The target is a DUF1579 domain-containing protein from Planctomycetota.

Target sequence: MRRIAIAGVTASLLTMVQLGPAAETPAAPQPTKEHQLLAQFAGQWKSRAETMPAPGQVPIVCEGTETARMLGGYWLVAEGQGDMLGQPVTSLLTIGYDPAKQKYVGTFICSVAADLWQYEGAMDPSGKKLTLHAEGPSMLDPTKPAKYREVLELKDADHKTFTSFMETDEGKWQPIVTVTYERVK

Starting minibinder sequence: MKLELTPEDRRALAAGLANRGLYPGTEVAASVVAEARGTTKEEVYSDPELSARKMDVLQKLYLRAKEEARR

Structure prediction before any mutation:
Amino acid sequence: MRRIAIAGVTASLLTMVQLGPAAETPAAPQPTKEHQLLAQFAGQWKSRAETMPAPGQVPIVCEGTETARMLGGYWLVAEGQGDMLGQPVTSLLTIGYDPAKQKYVGTFICSVAADLWQYEGAMDPSGKKLTLHAEGPSMLDPTKPAKYREVLELKDADHKTFTSFMETDEGKWQPIVTVTYERVK
Amino acid sequence: MKLELTPEDRRALAAGLANRGLYPGTEVAASVVAEARGTTKEEVYSDPELSARKMDVLQKLYLRAKEEARR
């Protein structure tokens, strides 16, 4: 495996826009334990997305990469790249924690859809499995809304998964896609 | 079934596999079924037999798009 660290050109990511209210710049609150737990998902990753097929069908597999970084110690920012059926796709997943609401929060956008996915959720007691809830168009009938559950789990230091579920009409949670990740060493 | 995927169809199918908005790929499949059966996408979504056919077609469209990408 050949891994070349991007040289210190991350200075462009550190060119911060000074917000107007921040002219009174109070001391930033310390990141909470919940913010700090997000760092375990950061890093460089290879990814493999698989559909969850019906019996007798084969999964559709697509591969890619992800670079995930912490922003200010509060936010996980994960930028994905992949070739989905010959279509280049880029994506941005953001996850933070709102201490006042005691909830994880986040968003997902990608280069092949105009939807903004908005998440709220919770970490399990192990601190390794984050469950996020969202609503969006149904995968079966996009004229109707559906509820989704996104589960981000660290399996070990070098493996994580991101599994999407949609709620069925019967109130069950149907897995639809699993993304497995291996850390680039 | 329609054998030629437009760039927009390919983007819709790719969006489905990015695990967000499967509806763009579902709409492509529903259009294929609706055309083949002389009906509407709305009927394809609501009729259980047509909806099952739509999901089979979606799988075939994914496989076709993946095969074409290798060429």
């Amino acid at each position: 495996m050949r891994r070349i660290a991007i040289a210190g050109v991350t200075a462009s990511l550190l060119t911060m826009v000074q917000l107007g209210p921040a002219a009174e710049t109070p001391a930033a609150p310390q990141p909470t334990k919940e913010h700090q737990l997000l760092a375990q998902f950061a890093g460089q990753w290879k990814s493999r997305a698989e559909t969850m097929p019906a019996p007798g069908q084969v999964p559709i597999v697509c591969e890619g990469t992800e670079t995930a970084r912490m922003l200010g110690g509060y936010w996980l920012v994960a930028e994905g790249q992949g070739d989905m059926l010959g279509q280049p796709v880029t994506s941005l997943l953001t996850i933070g924690y709102d201490p006042a609401k005691q909830k994880y929060v986040g968003t997902f956008i990608c280069s092949v859809a105009a939807d903004l996915w908005q998440y709220e959720g919770a970490m399990d007691p192990s601190g390794k499995k984050l469950t996020l809830h969202a609503e969006g168009p149904s995968m079966l009938d996009p004229t109707k809304p559906a509820k989704y559950r996104e589960v981000l789990e660290l399996k070990d230091a070098d493996h994580k998964t991101f599994t999407s579920f949609m709620e069925t009409d019967e109130g069950k949670w149907q897995p639809i896609v699993t993304v497995t990740y291996e850390r680039v060493k | 079934m329609k054998l030629e995927l437009t760039p927009e169809d390919r983007r819709a199918l790719a969006a489905g596999l990015a695990n967000r908005g499967l509806y763009p790929g579902t709409e492509v499949a529903a259009s294929v079924v609706a055309e083949a059966r002389g009906t509407t996408k709305e009927e394809v979504y609501s009729d259980p037999e047509l909806s099952a056919r739509k999901m089979d077609v979606l799988q075939k469209l994914y496989l076709r798009a993946k095969e074409e990408a290798r060429r």

All structures and changes in binding described here come from computation, not experiment.

## Variant 1: L13K

The starting design serves as the first reference. L13K places a charged side chain in helix 1 of the binder, where leucine only grazes target L85. Predicted affinity decreases sharply, and the mutation is dropped. The variant cannot be placed on the target with confidence. So slight a contact hardly explains the loss, which suggests that L13 may instead support the binder's own fold.

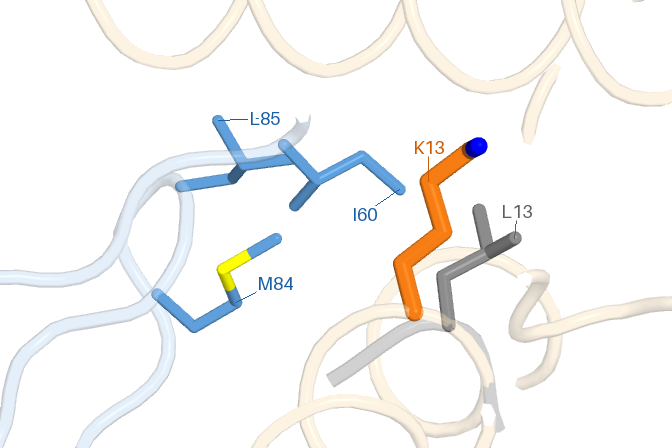
Binder mutation L13K, with the old side chain in gray, the new one in orange and target I60, M84 and L85 in blue. Here and below, any dashes link polar atoms that lie close in one sampled model; a bond that most other predictions lack is treated as absent in the text.

## Variant 2: A69L

A69L enlarges a residue near the end of binder helix 4 that lightly touches target L85 and G86. Predicted affinity is essentially unchanged, so the starting design remains the reference. The leucine packs against both target residues, and binder R10 gains a hydrogen bond to the backbone of target L85, but these additions bring no evident benefit.

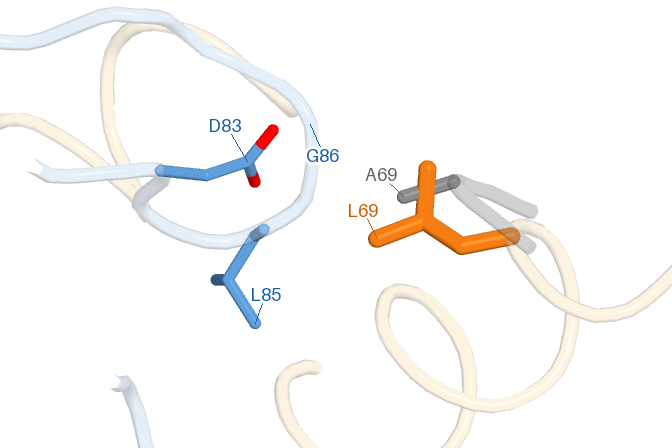
Binder mutation A69L beside target D83, L85 and G86.

## Variant 3: Q59H

In binder helix 4, Q59H replaces a glutamine that rests against target Q57 and hydrogen-bonds to the backbone of target V58. Predicted affinity increases, and this variant becomes the reference. Histidine preserves both interactions. Nearby, binder D56 gains a hydrogen bond to target Q57, while binder R11 loses its packing against target V112. The benefit may come from a better fit along the target's Q57 loop.

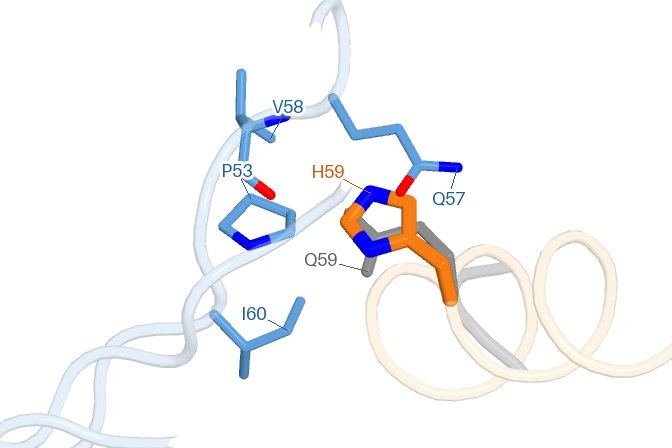
Binder mutation Q59H with target P53, Q57, V58 and I60.

## Variant 4: A14V, E27R and H59N

Three binder helices change together. A14V alters a helix 1 residue lying against target M84 and Q87, and E27R reverses a helix 2 charge next to target P142. H59N replaces the helix 4 histidine that contacts target Q57 and V58. The combination increases predicted affinity, and all three mutations enter the reference.

V14 keeps the alanine's contacts and also reaches target L85 and V112, whereas R27 and N59 reproduce those of their predecessors. Binder A18 shifts from target V89 to M84, binder N19 packs against target D115, and binder D56 loses its bond to target Q57. Fuller coverage of a largely hydrophobic patch by valine is a plausible explanation, although no mutation is tested alone.

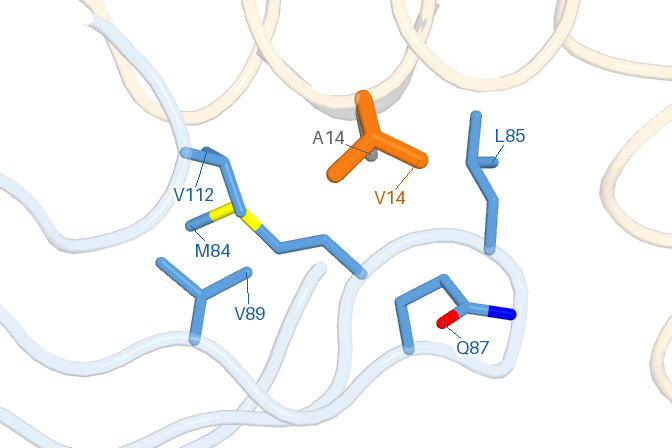
Binder mutation A14V among target M84, L85, Q87, V89 and V112.

## Variant 5: N19K

N19K changes a residue in binder helix 1 that sits against target A113, D115 and W117 and hydrogen-bonds to the latter two. A large decrease in predicted affinity follows, and N19 stays. No reliable model of the complex emerges. Although lysine could in principle pair with target D115, it is probably too long for this site and cannot reproduce the amide's hydrogen bonding.

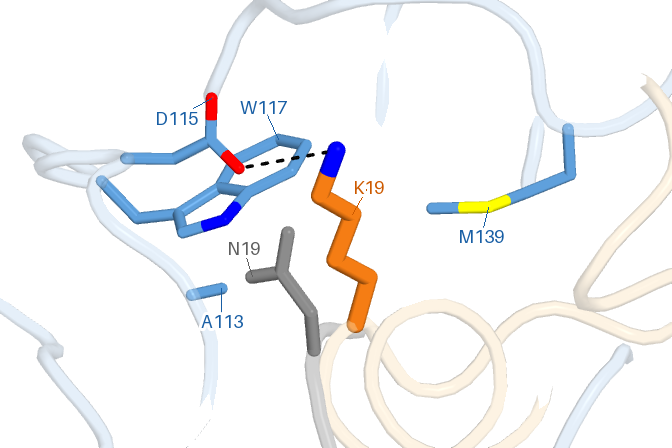
Binder mutation N19K near target A113, D115, W117 and M139.

## Variant 6: L13A

L13A shortens the leucine in binder helix 1 that makes marginal contact with target L85. Predicted affinity decreases greatly, leaving the reference unchanged, and the binding arrangement is uncertain. Since both a small nonpolar residue and a long charged one fare poorly here, leucine's hydrophobic bulk probably matters, perhaps by holding helix 1 against the rest of the binder.

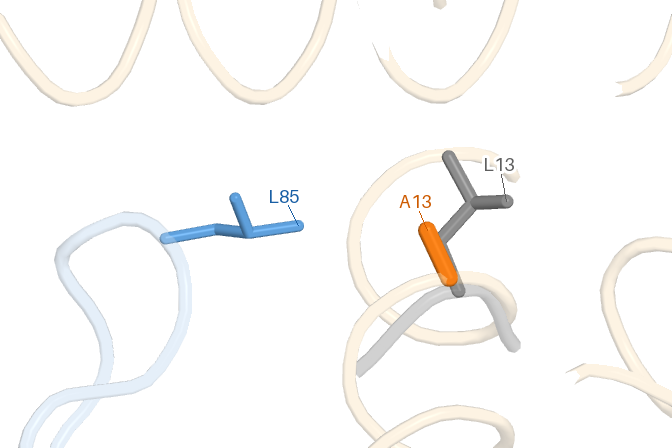
Binder mutation L13A next to target L85.

## Variant 7: K54E

K54E reverses the charge of a residue in binder helix 4 that hydrogen-bonds to the backbone of target L140. The result is a steep decrease in predicted affinity, and lysine is retained. The variant has no dependable placement on the target. Lysine can donate a hydrogen bond to a backbone carbonyl, whereas glutamate would repel that oxygen, so the mutation likely removes an anchor to this loop.

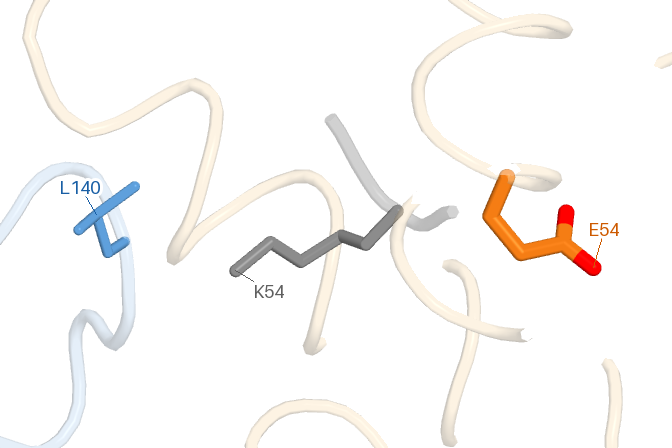
Binder mutation K54E near target L140, with the variant overlaid on the pose of the earlier design.

## Variant 8: G21H

G21H adds a side chain in the loop after binder helix 1, where glycine scarcely reaches target W117, M139 and Y148. Predicted affinity increases, making this variant the new reference.

The histidine lies against target W117 and Y148 and hydrogen-bonds to target E150. Its binder neighbor R20 gains a hydrogen bond to target S164 and recovers interactions seen in the starting design: a hydrogen bond to target Y119 and a salt bridge with E150. Binder A18 and N19 give up some packing. Histidine seems to suit this mixed aromatic and acidic site, and may also help position R20.

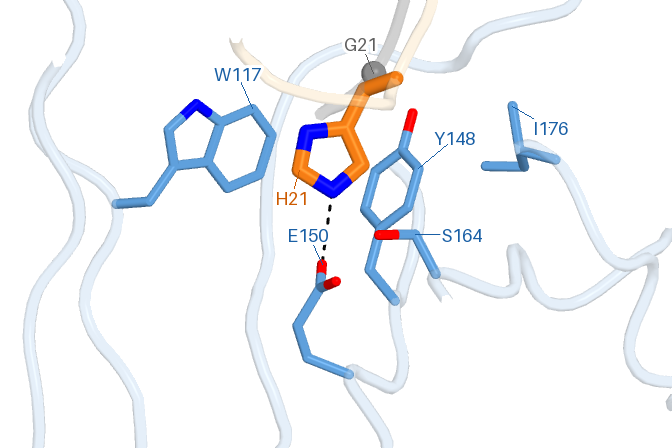
Binder mutation G21H with target W117, Y148, E150, S164 and I176.

## Variant 9: R20Q, Y23F and R27W

R20Q replaces the binder's loop arginine, which packs against target F108, F162 and V177 and bonds to Y119, E150 and S164. In binder helix 2, Y23F alters a tyrosine that hydrogen-bonds to target D115 and contacts W117, P137 and P142, while R27W changes another neighbor of P142. Together they decrease predicted affinity substantially, and none is kept.

Q20 retains target F162, S164 and V177 but loses F108, Y119 and the E150 salt bridge. F23 keeps the ring contacts without the D115 bond, and W27 only brushes P142. Binder T26 gains packing against target L140. The missing polar interactions are a likely cause, but the effect cannot be assigned to one mutation.

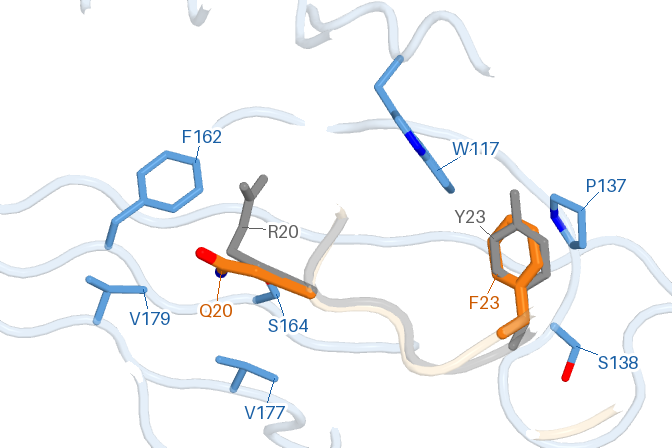
Binder mutations R20Q and Y23F with target W117, P137, S138, F162, S164, V177 and V179.

## Variant 10: A18Y

A18Y introduces a large aromatic residue in binder helix 1, where alanine rests on target C110. Predicted affinity decreases markedly, and the reference keeps A18. The tyrosine contacts target M84, V89, T90, S91, C110 and V112 and hydrogen-bonds to S91, while binder A65 meets target L85. However, binder R20 loses its bonds to target Y119, E150 and S164. The ring may shift the helix enough to disturb this polar network, outweighing the added packing.

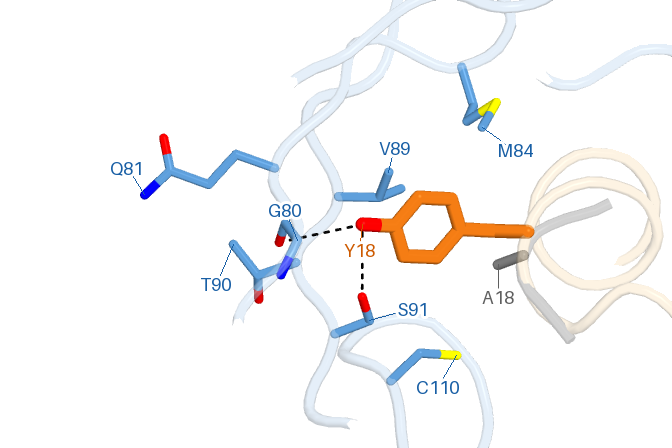
Binder mutation A18Y among target residues including M84, V89, T90, S91 and C110.

## Variant 11: A15V, H21F and M55V

A15V enlarges a residue in binder helix 1 that skims target V112 and A113. H21F replaces the loop histidine that engages target W117, Y148 and E150, and M55V shortens a helix 4 residue lying on target M139 and L140. The variant shows a large decrease in predicted affinity and is set aside.

V15 packs against target V112. F21 contacts target W117 and M139 but loses Y148 and the E150 bond, and V55 leaves its former partners for a faint contact with target Q57. Packing along helix 1 also rearranges, and binder R10 and L17 lose their interactions with target L85. The losses at positions 21 and 55 could both contribute, though their effects are not separated.

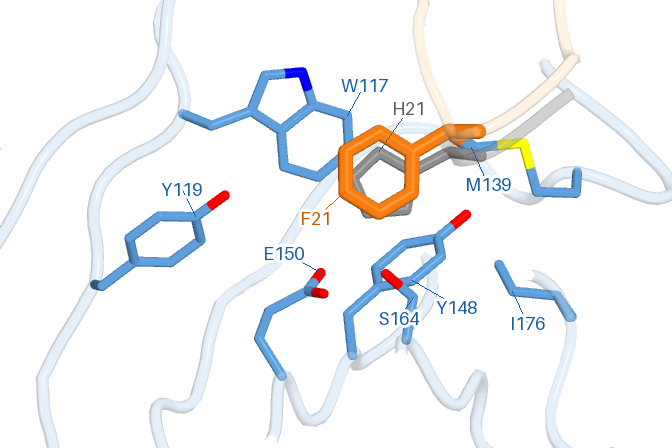
Binder mutation H21F with target residues including W117, M139, Y148 and E150.

## Variant 12: H21P

H21P changes only the binder's loop histidine, which contacts target W117 and Y148 and bonds to E150. Predicted affinity decreases strongly, so H21 remains. Proline still meets both aromatic residues, but its side chain cannot hydrogen-bond to E150, and binder R20 loses its polar network. Packing alone appears insufficient here, and proline's constrained backbone may also distort the loop.

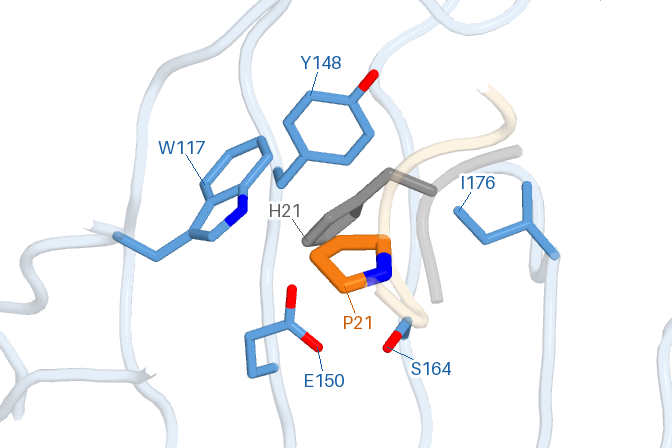
Binder mutation H21P beside target W117, Y148, E150, S164 and I176.

## Variant 13: R11F

In binder helix 1, R11F replaces an arginine that just reaches target Q87. This mutation decreases predicted affinity and is not carried forward. The phenylalanine packs against target V112, and binder T26 against target L140. Binder R20 exchanges its bonds to target Y119, E150 and S164 for contact with V179 and a hydrogen bond to Y181. The new hydrophobic contact may reseat the binder at the expense of the salt bridge.

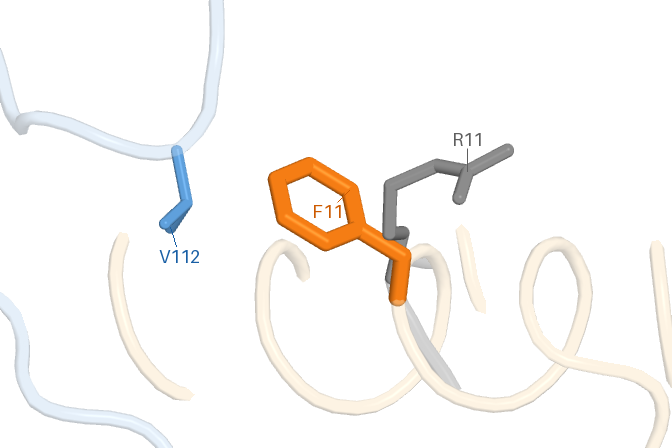
Binder mutation R11F next to target V112.

## Variant 14: A18F

A18F puts phenylalanine in place of the binder's helix 1 alanine that touches target C110. Predicted affinity decreases, though less than with tyrosine, and the reference stands. The ring reaches the same target residues as Y18 without the S91 hydrogen bond, and binder R20 again loses its bonds to target Y119, E150 and S164. Both results suggest that aromatic bulk here conflicts with the placement of R20.

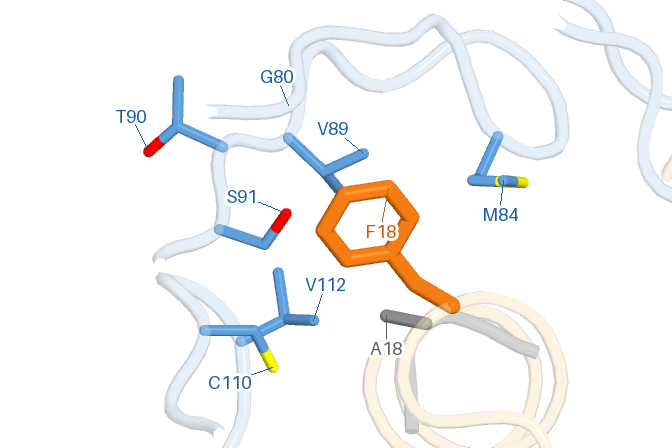
Binder mutation A18F among target residues including M84, V89, S91, C110 and V112.

## Variant 15: V14K, A15I and D56N

In binder helix 1, V14K replaces the valine set against target M84, L85, Q87 and V112, and A15I enlarges a residue lightly touching target V112 and A113. In helix 4, D56N neutralizes a side chain that grazes target Q57. Predicted affinity decreases by a wide margin, and all three mutations are discarded. The modelled complex is too uncertain to assign contacts. A charge in the hydrophobic patch around position 14 is a plausible cause, but the other mutations may contribute.

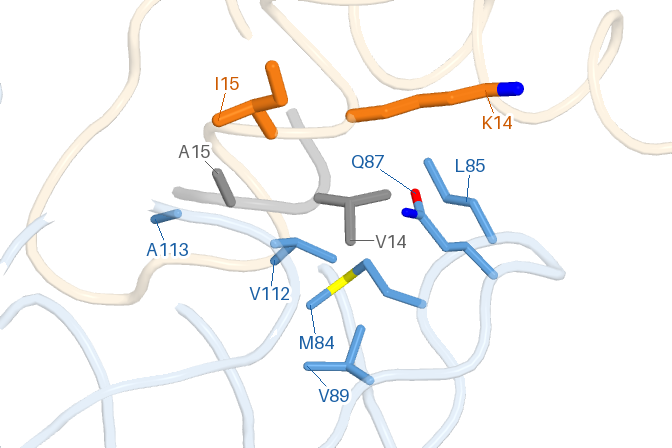
Binder mutations V14K and A15I with target M84, L85, Q87, V89, V112 and A113.

## Final design

Variant 8 is the best design overall. It differs from the start by A14V, G21H, E27R and Q59N, with a large increase in predicted affinity and a confidently modelled interface.

Final sequence: MKLELTPEDRRALVAGLANRHLYPGTRVAASVVAEARGTTKEEVYSDPELSARKMDVLNKLYLRAKEEARR

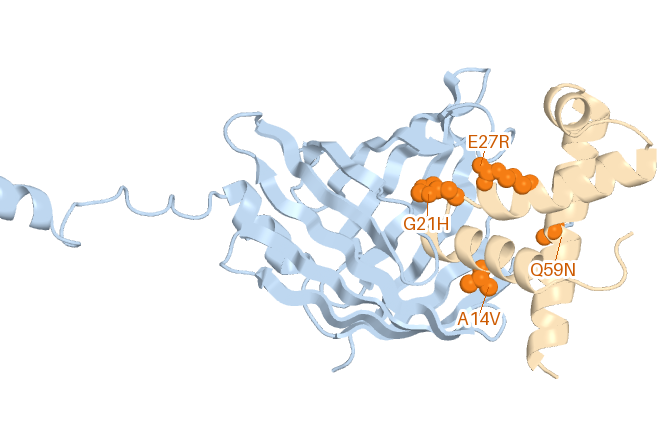
The final complex, with the target in pale blue, the binder in pale orange and side chains that differ from the start as orange spheres.

## What the target favors

The predictions favor a binder loop with arginine at position 20, bonded to target Y119, E150 and S164, and histidine at 21, which combines packing against target W117 and Y148 with a bond to E150. In helix 1, they favor a compact hydrophobic residue such as valine at 14 (tested only in combination), alanine over an aromatic ring at 18, and retention of L13 and N19.

On the target's M139 to T143 loop, the best model relies on a hydrogen-bond donor at binder position 54, accompanied by Y23, T26, Y45 and M55. Binder N59 and K66 bond to the target backbone at V58 and V61, while binder L17, Y62 and L63 cover the hydrophobic surface around target I60 and L85. Several of these positions are never varied, so their roles rest on modelled contacts alone.

The predictions disfavor lysine at 13 or 19, alanine at 13, glutamate at 54, proline at 21, and the aromatic residues tried at 11 and 18. Added packing is not expected to help when it costs the polar network around binder R20 and target E150.